# Changing a nanobody against the sigma factor SigS

The target is RNA polymerase sigma factor SigS from Cytophagales.

Target sequence: MSFEKDFIKTIQEKSGIINSICSAYFPKLDDFKDARQDVILQLWRSFPTFRSESKISTWIYKVALNTIIAKSKKVQKHKLNEPISQAHIDQISSSTDLLADGTQEFTWLVSKLDDCDKGIFMLLVEGYTNKEIALILNLTATNVSTRLNRLKNKLKDRYLNEYK

Starting nanobody, numbered sequentially like the target: QVQLQESGGGLVEAGGSLRLSCLGSGLGGRQYTMGWFRQAPGKEREFVASIFTVLGIPNYADSVKGRFTISRDNAKNTVYLQMSSLKPEDTAVYYCAGSSPNSPRVWGQGTQVTVSS

Here is the predicted structure of the unmutated complex.
Amino acid sequence: MSFEKDFIKTIQEKSGIINSICSAYFPKLDDFKDARQDVILQLWRSFPTFRSESKISTWIYKVALNTIIAKSKKVQKHKLNEPISQAHIDQISSSTDLLADGTQEFTWLVSKLDDCDKGIFMLLVEGYTNKEIALILNLTATNVSTRLNRLKNKLKDRYLNEYK
Amino acid sequence: QVQLQESGGGLVEAGGSLRLSCLGSGLGGRQYTMGWFRQAPGKEREFVASIFTVLGIPNYADSVKGRFTISRDNAKNTVYLQMSSLKPEDTAVYYCAGSSPNSPRVWGQGTQVTVSS
């Protein structure tokens, strides 16, 4: 199997991870497409050296999150006061229950978090430990623990207030 | 890929208790939220309870608060619904549901709960 075919198969099998990260940070369609292309390019560039000890999903999370956070900082630096649009809110809240559309619900929940907390939450959902999260995001384990405590409170309040 | 299997339903007298279980299999994605819905004959499916699996944060419909408790065993990928002080209006088919960031929501086949007066 050619090197290119192996890479394409890998990305196709893990496209859900890539799409979830990109949509959480860049919900507008054009920005999402640009972010996804940047992530795929960075994955391609690092694919030759990836054949190390890490799991393929861990490698994808590390490359994708670091690429996206760097890109988000550029957008945030030039931010024109663009909160999540009503169209995105409408897309997220297409149902009256919290479990009507898992993909839309997940995107909505993550959209309320800052960039670092988005990364922490996505990795937590995938079963990474605080130490693993810290390594992936270049944070201290203490910082991860502190942010997780605040995240629990934010999500508890948000989840309970939005349920009706 | 991911499949949810409910169990623990049955017939119970009003005031009684039941424990429902929902086992997840086919580990194509982890569920960040799992929960229960119910559907009585001729009615729309309604939310009962949910839990953020990794954070352990439960949420309940007003009609079941104080009577039902949701919990999860992360090691077994299983969610439990402990139902107490059951009423005839709790009679319904109970469906387990799970949400994943990488795939659409999945539903179980349902388990019947019948509460006799």
């Amino acid at each position: 199997m050619s090197f290119e075919k192996d890479f394409i198969k890998t990305i196709q099998e893990k496209s859900g991870i890539i799409n979830s990260i990109c949509s959480a940070y860049f919900p507008k369609l054009d920005d999402f497409k640009d972010a996804r292309q940047d992530v795929i390019l960075q994955l391609w560039r690092s694919f030759p050296t990836f054949r190390s000890e890490s799991k393929i999903s861990t490698w994808i999370y590390k490359v994708a999150l670091n690429t996206i956070i760097a890109k988000s900082k550029k957008v945030q630096k030039h931010k024109l006061n663009e909160p999540i649009s009503q169209a995105h809110i409408d897309q997220i809240s297409s149902s009256t229950d919290l479990l009507a559309d898992g993909t839309q619900e997940f995107t909505w929940l993550v959209s309320k978090l800052d960039d670092c907390d988005k990364g922490i939450f996505m990795l937590l959902v995938e079963g990474y430990t605080n130490k693993e999260i810290a390594l992936i995001l270049n944070l201290t384990a203490t910082n991860v623990s502190t942010r997780l405590n605040r995240l629990k409170n934010k999500l508890k309040d948000r989840y309970l207030n939005e349920y009706k | 890929q991911v499949q949810l299997q409910e169990s623990g339903g049955g017939l119970v007298e009003a005031g009684g208790s039941l424990r429902l279980s929902c086992l997840g299999s086919g580990l194509g994605g982890r569920q960040y939220t799992m929960g229960w819905f119910r559907q009585a004959p001729g009615k729309e499916r309604e939310f009962v309870a949910s839990i953020f699996t990794v954070l352990g944060i439960p949420n309940y419909a007003d009609s079941v608060k104080g009577r039902f408790t949701i919990s999860r065993d992360n090691a077994k990928n299983t969610v439990y619904l402990q139902m107490s002080s059951l009423k005839p209006e709790d009679t319904a088919v109970y469906y387990c549901a799970g949400s994943s960031p990488n795939s659409p929501r999945v539903w179980g086949q349902g388990t019947q709960v019948t509460v006799s007066s």

Every structure and binding effect described here is computed, not measured.

## 1. Y32K/S99L

The starting nanobody, our current lead, receives lysine in CDR1 and leucine in CDR3. It has no reliable pose, so the old residues' partners are unknown. Y32K/S99L is predicted to weaken binding. The variant cannot be placed either, leaving the loss unexplained.

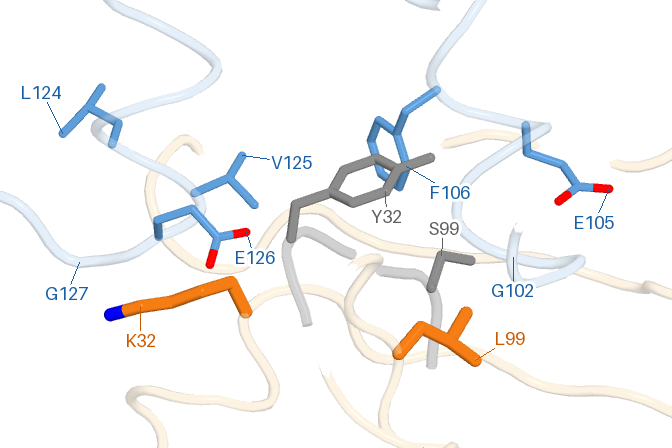
Y32K/S99L near target E105, F106 and V125, with old side chains gray, new ones orange and target residues blue. Each close-up shows one of several predicted models, with close polar atoms joined by dashes; some don't hold up in repeat predictions, and the text doesn't count them.

## 2. T33V

In CDR1, T33, also without known partners, trades its hydroxyl for a methyl group. The binder bearing T33V is expected to engage the target more tightly than the current lead does. A credible pose appears, with V33 against target Y159 and Y163, whose rings probably suit a nonpolar neighbor. T33V is carried forward.

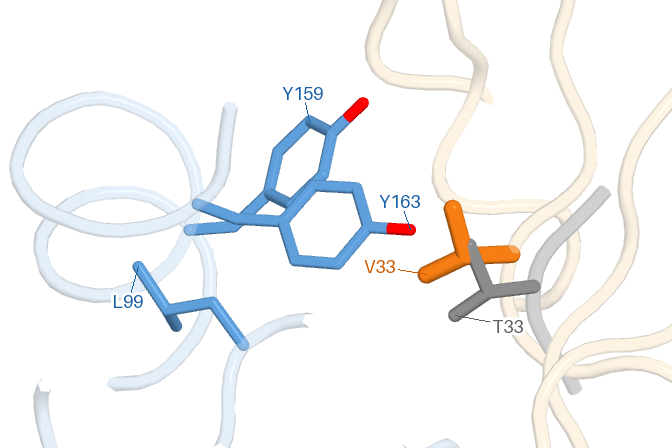
T33V beside target Y159 and Y163.

## 3. Y32D

Aspartate replaces binder Y32, which rests on target F106, L109 and V125 and hydrogen-bonds to the F106 backbone. Variant Y32D shows a large loss in predicted affinity and has no dependable pose. A short, charged side chain likely suits this hydrophobic patch poorly.

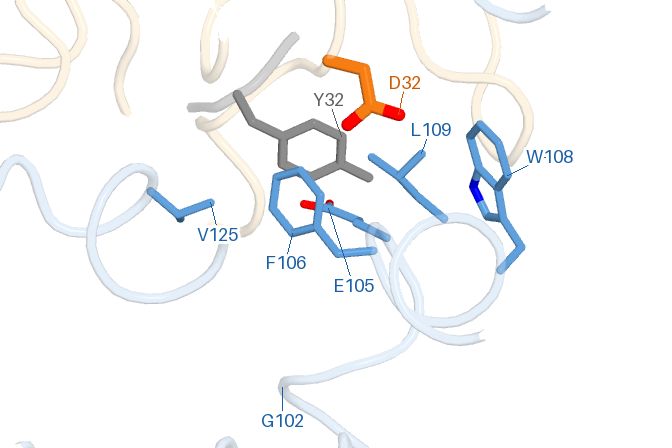
Y32D among target F106, L109 and V125.

## 4. R105N

Asparagine replaces R105 in CDR3, which forms a salt bridge with target E105 and a hydrogen bond with target Y163. R105N greatly weakens modelled binding. The pose becomes uncertain, plausibly because the shorter, neutral asparagine cannot maintain the charge pair.

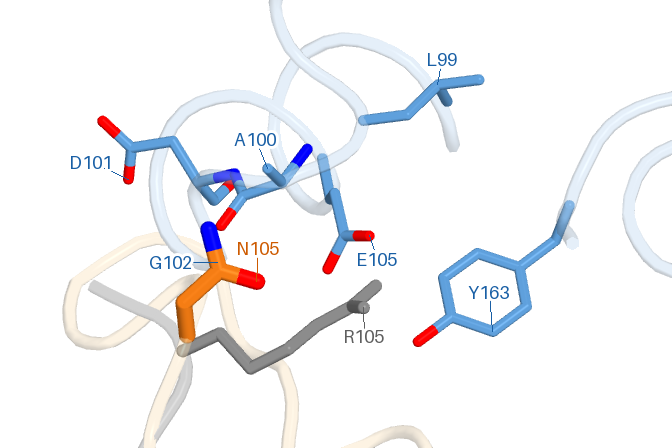
R105N laid onto the earlier pose, near target E105 and Y163.

## 5. N59H

N59 in CDR2, which touches target Y159 and hydrogen-bonds to the backbone of target Y163, becomes histidine. The binder bearing N59H is predicted to engage far less tightly than the current lead does. No convincing pose emerges; a ring may be unable to reproduce the small amide's bonding geometry.

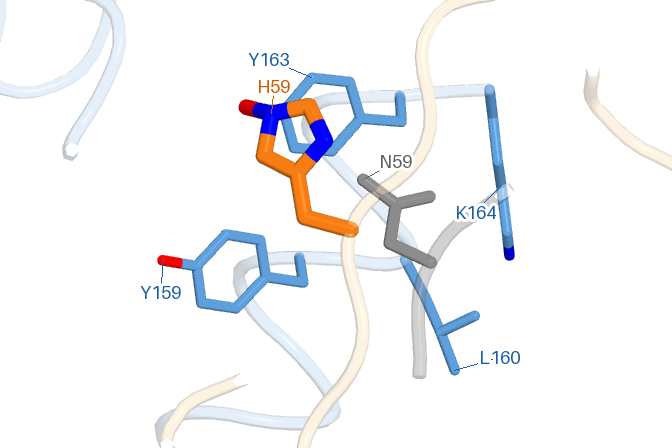
N59H beside target Y159, L160 and Y163.

## 6. R30Y/R105N

Two binder arginines change: R30 in CDR1, lying against target V125 and E126, and R105, the partner of target E105 and Y163. For R30Y/R105N, the computed result is a large loss in affinity, with no trustworthy pose. R105N alone already does comparable harm, so the tyrosine's effect is unknown.

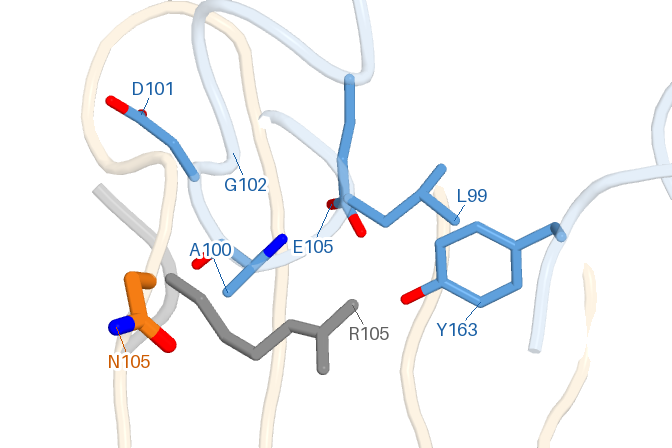
R105N from this pair, laid onto the earlier pose near target E105 and Y163.

## 7. Y32T

Threonine replaces the binder's Y32 ring on target F106, L109 and V125. Y32T sharply weakens predicted binding, and the binder cannot be reliably positioned. Threonine offers a hydroxyl but presumably lacks the reach and surface to cover the patch.

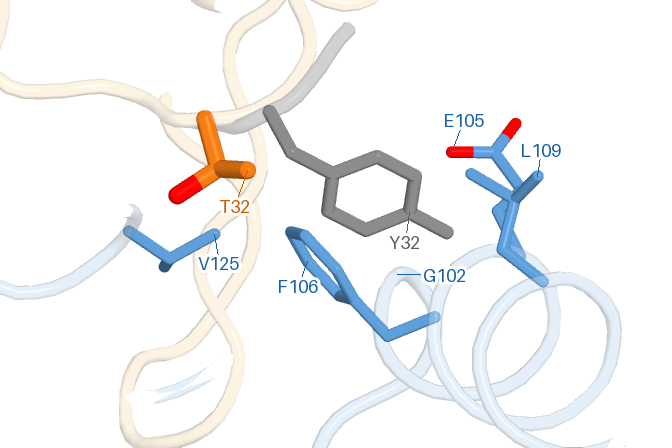
Y32T facing target F106, L109 and V125.

## 8. N59F

Phenylalanine takes the place of binder N59, next to target Y159 and the Y163 backbone. With N59F, the binder is expected to hold the target less tightly than the current lead does. Its pose is unresolved. As with histidine, a ring may fit poorly, though nothing in the contacts explains why this loss is milder.

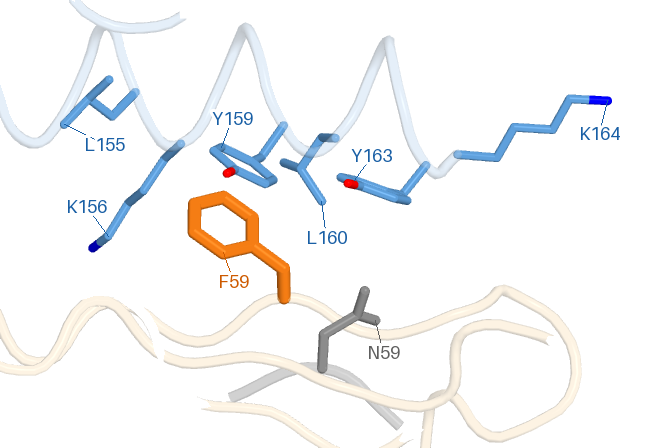
N59F near target Y159, L160 and Y163.

## 9. L55K/P58I

Both changes fall in CDR2, where L55 leans on target K152 and P58 only grazes target L160. Variant L55K/P58I loses predicted affinity and lacks a clear pose. Lysine may repel target K152, or removing proline may alter the loop; this design cannot separate the two.

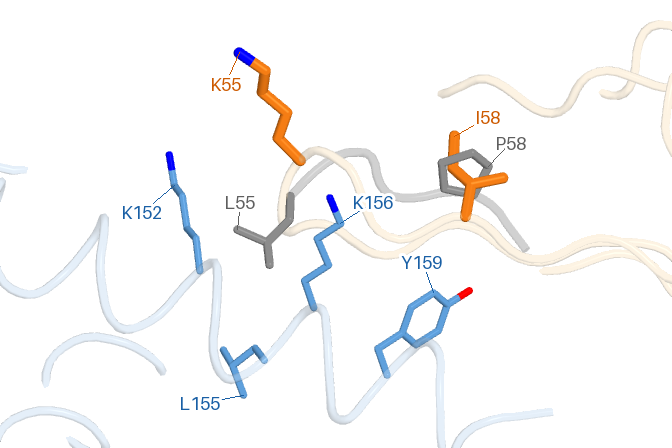
L55K/P58I laid onto the earlier pose, near target K152, K156 and Y159.

## 10. F52L

Leucine replaces F52 in CDR2, which contacts target L109, F121, L155 and Y159. F52L strengthens modelled binding. L52 touches target Y159 and gains a backbone hydrogen bond to it, while binder L55 reaches target F121 and binder S99 loses its hydrogen bond to target E105. The smaller side chain may let the loop settle better. F52L joins T33V in the current lead.

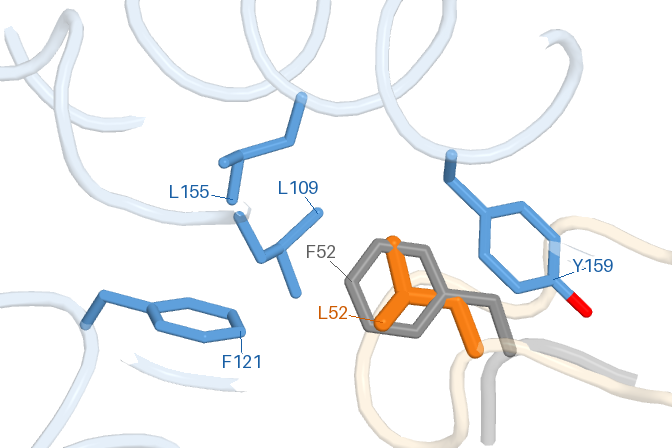
F52L among target L109, F121, L155 and Y159.

## 11. Y32V

Binder Y32, still against target F106, L109 and V125, becomes valine. The binder bearing Y32V is predicted to engage much less tightly than the current lead does. V32 meets target F106, F121 and V125 but not L109. Binder R30 also leaves target V125, and binder L52 loses its bond to target Y159. Hydrophobic character alone appears insufficient here.

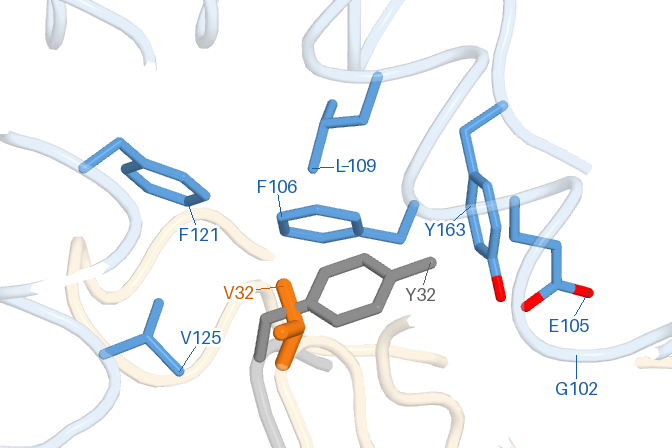
Y32V with target F106, L109, F121 and V125.

## 12. L52V

Valine shortens binder L52, which touches target Y159 and makes a backbone hydrogen bond to it. Variant L52V gives a loss in computed affinity. V52 contacts target F121 and Y159, but both it and binder S50 lose their backbone bonds to Y159. Despite new contacts elsewhere, branching so near the backbone may seat the loop less well.

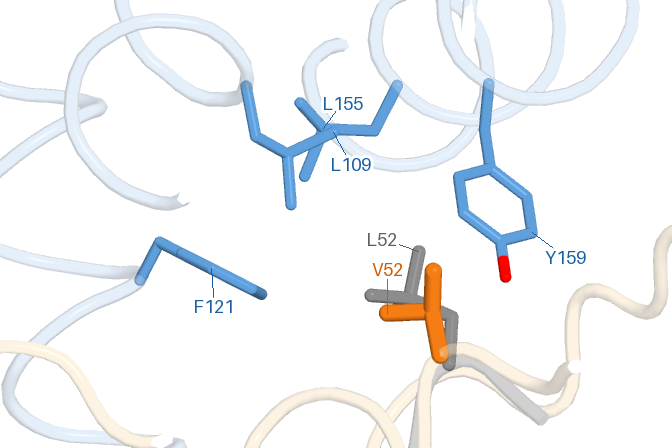
L52V beside target F121 and Y159.

## 13. V54A/P101R

V54 in CDR2 lies against target L124 and V125, and P101 in CDR3 against target F106. Changing both, V54A/P101R, is predicted to strengthen binding.

A54 keeps valine's partners. R101 hydrogen-bonds to target S20 and Y61, lies along target Y61, F106 and M122, and forms a salt bridge with target E126. Binder L52 also gains contact with target F121. Arginine's long stem and charged tip seem suited to this mixed surface, although neither change is tested alone. Both enter the current lead.

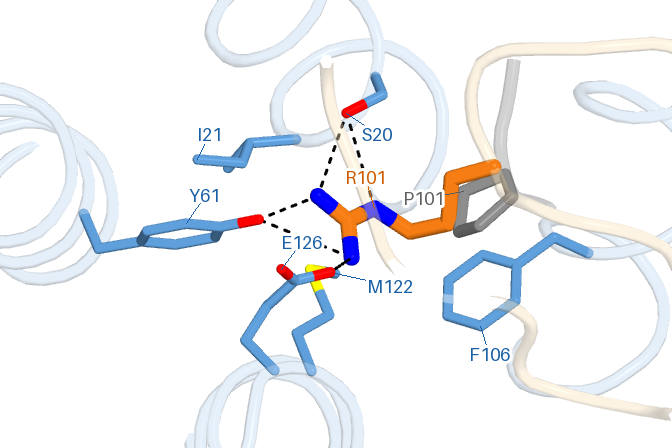
P101R among target S20, Y61, F106, M122 and E126.

## 14. Y32R

Arginine replaces binder Y32, which now touches and hydrogen-bonds to target Y163 while covering target F106, L109 and V125. The Y32R binder is expected to engage far less tightly than the current lead does, and has no reliable pose. Length apparently cannot replace the ring, and burying a charge is probably costly.

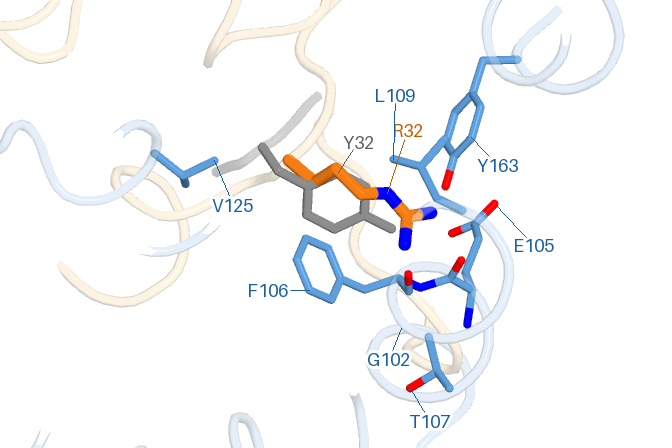
Y32R laid onto the earlier pose, near target F106, L109, V125 and Y163.

## 15. Y32K

Lysine, this time alone, replaces binder Y32 against target F106, L109, V125 and Y163. For Y32K, the prediction is a large loss in affinity, with the binder's placement in doubt. The likely cause is again a missing ring and a charge among nonpolar neighbors.

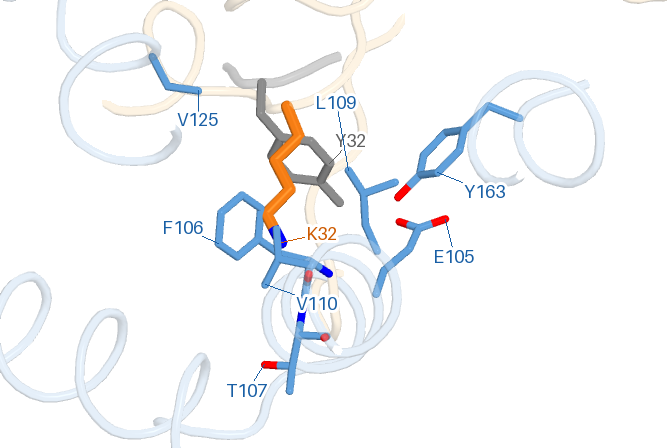
Y32K laid onto the earlier pose, beside target F106, L109, V125 and Y163.

## 16. R30K

Binder R30, resting on target V125 and E126, becomes lysine. R30K leaves predicted binding about unchanged. K30 retains only the target E126 contact, suggesting that either long, positive side chain serves beside this glutamate. The current lead keeps R30.

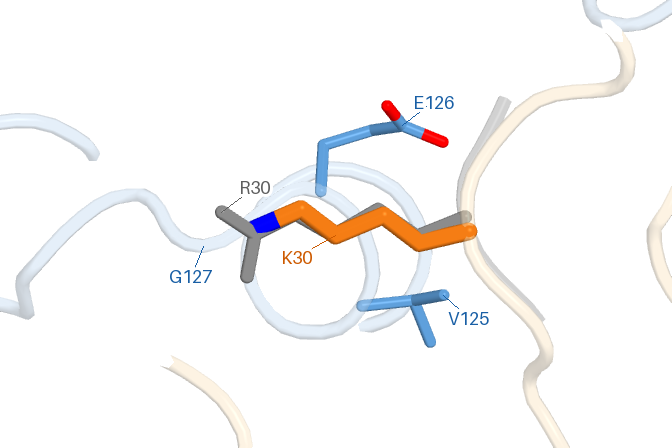
R30K next to target V125, E126 and G127.

## 17. L52F

Phenylalanine returns in place of binder L52, which contacts target F121, L155 and Y159 and has a backbone hydrogen bond to Y159. The binder bearing L52F is modelled as engaging far less tightly than the current lead does.

F52 keeps those neighbors, but it and binder S50 lose their backbone bonds to target Y159. Binder A54 parts from target V125, and binder L55 from target F121. The larger ring probably displaces CDR2, outweighing new contacts in the other loops.

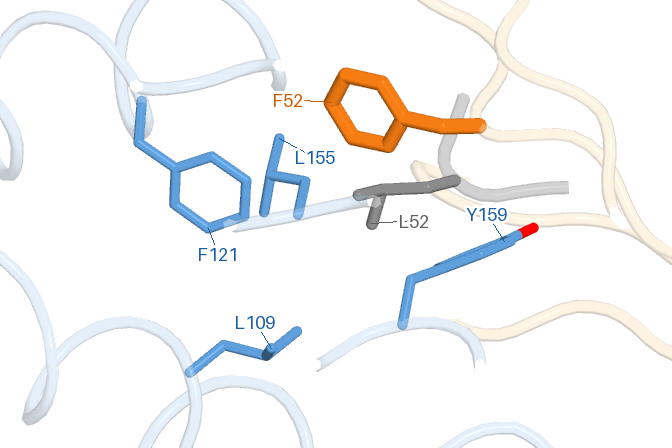
L52F among target F121, L155 and Y159.

## 18. R30L/I57K

Leucine replaces binder R30 beside target V125 and E126, while lysine replaces I57 of CDR2, which sits against target K152, K156 and Y159. Variant R30L/I57K shows a large loss in predicted affinity and no credible pose. Repulsion from the target lysines could be responsible, as could removing a positive charge near target E126.

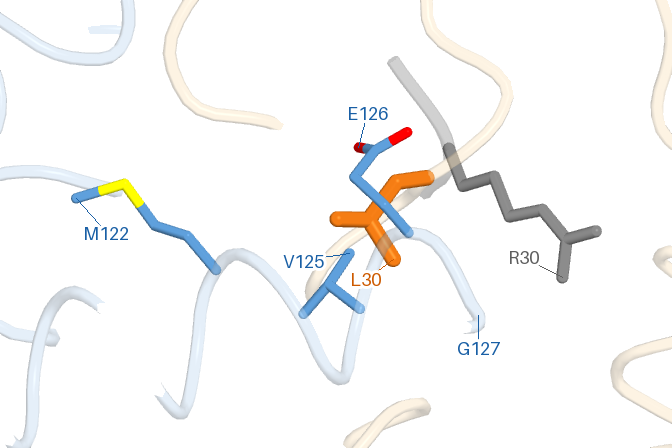
R30L laid onto the earlier pose, near target V125 and E126.

## What SigS wants from a binder

The best design overall is T33V/F52L/V54A/P101R, predicted to bind far better than the start, with moderate confidence in its modelled interface.

Final sequence: QVQLQESGGGLVEAGGSLRLSCLGSGLGGRQYVMGWFRQAPGKEREFVASILTALGIPNYADSVKGRFTISRDNAKNTVYLQMSSLKPEDTAVYYCAGSSRNSPRVWGQGTQVTVSS

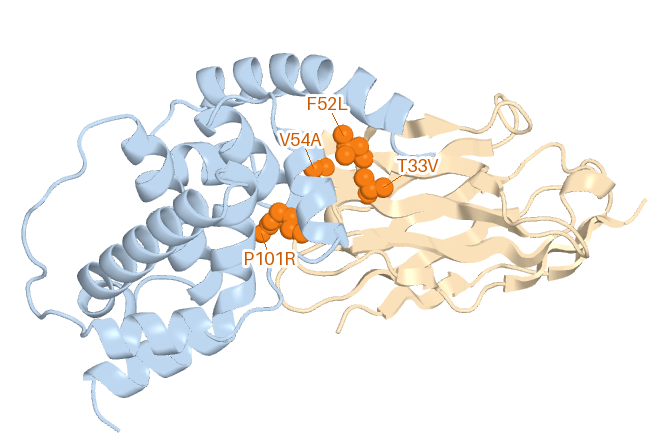
The whole final complex, with the target pale blue, the binder pale orange and side chains that differ from the start as orange spheres.

In CDR1, the predictions favor tyrosine at 32 over target F106, L109 and V125, and valine at 33 against target Y159 and Y163. Binder position 30 accepts arginine or lysine.

In CDR2, they favor leucine at 52, whose intermediate size seems to preserve backbone bonds to target Y159, and asparagine at 59, bonded to the target backbone. Nonpolar L55 and I57 also appear worth keeping, though both are changed only in pairs.

In CDR3, they favor retaining R105, although its salt bridge to target E105 appears in an earlier pose and not the final one. They also favor R101 reaching target S20, Y61 and E126, introduced together with binder A54.

The predictions argue against small or charged residues at binder position 32, phenylalanine or valine at 52, rings at 59 and, more tentatively, lysines facing target K152 and K156.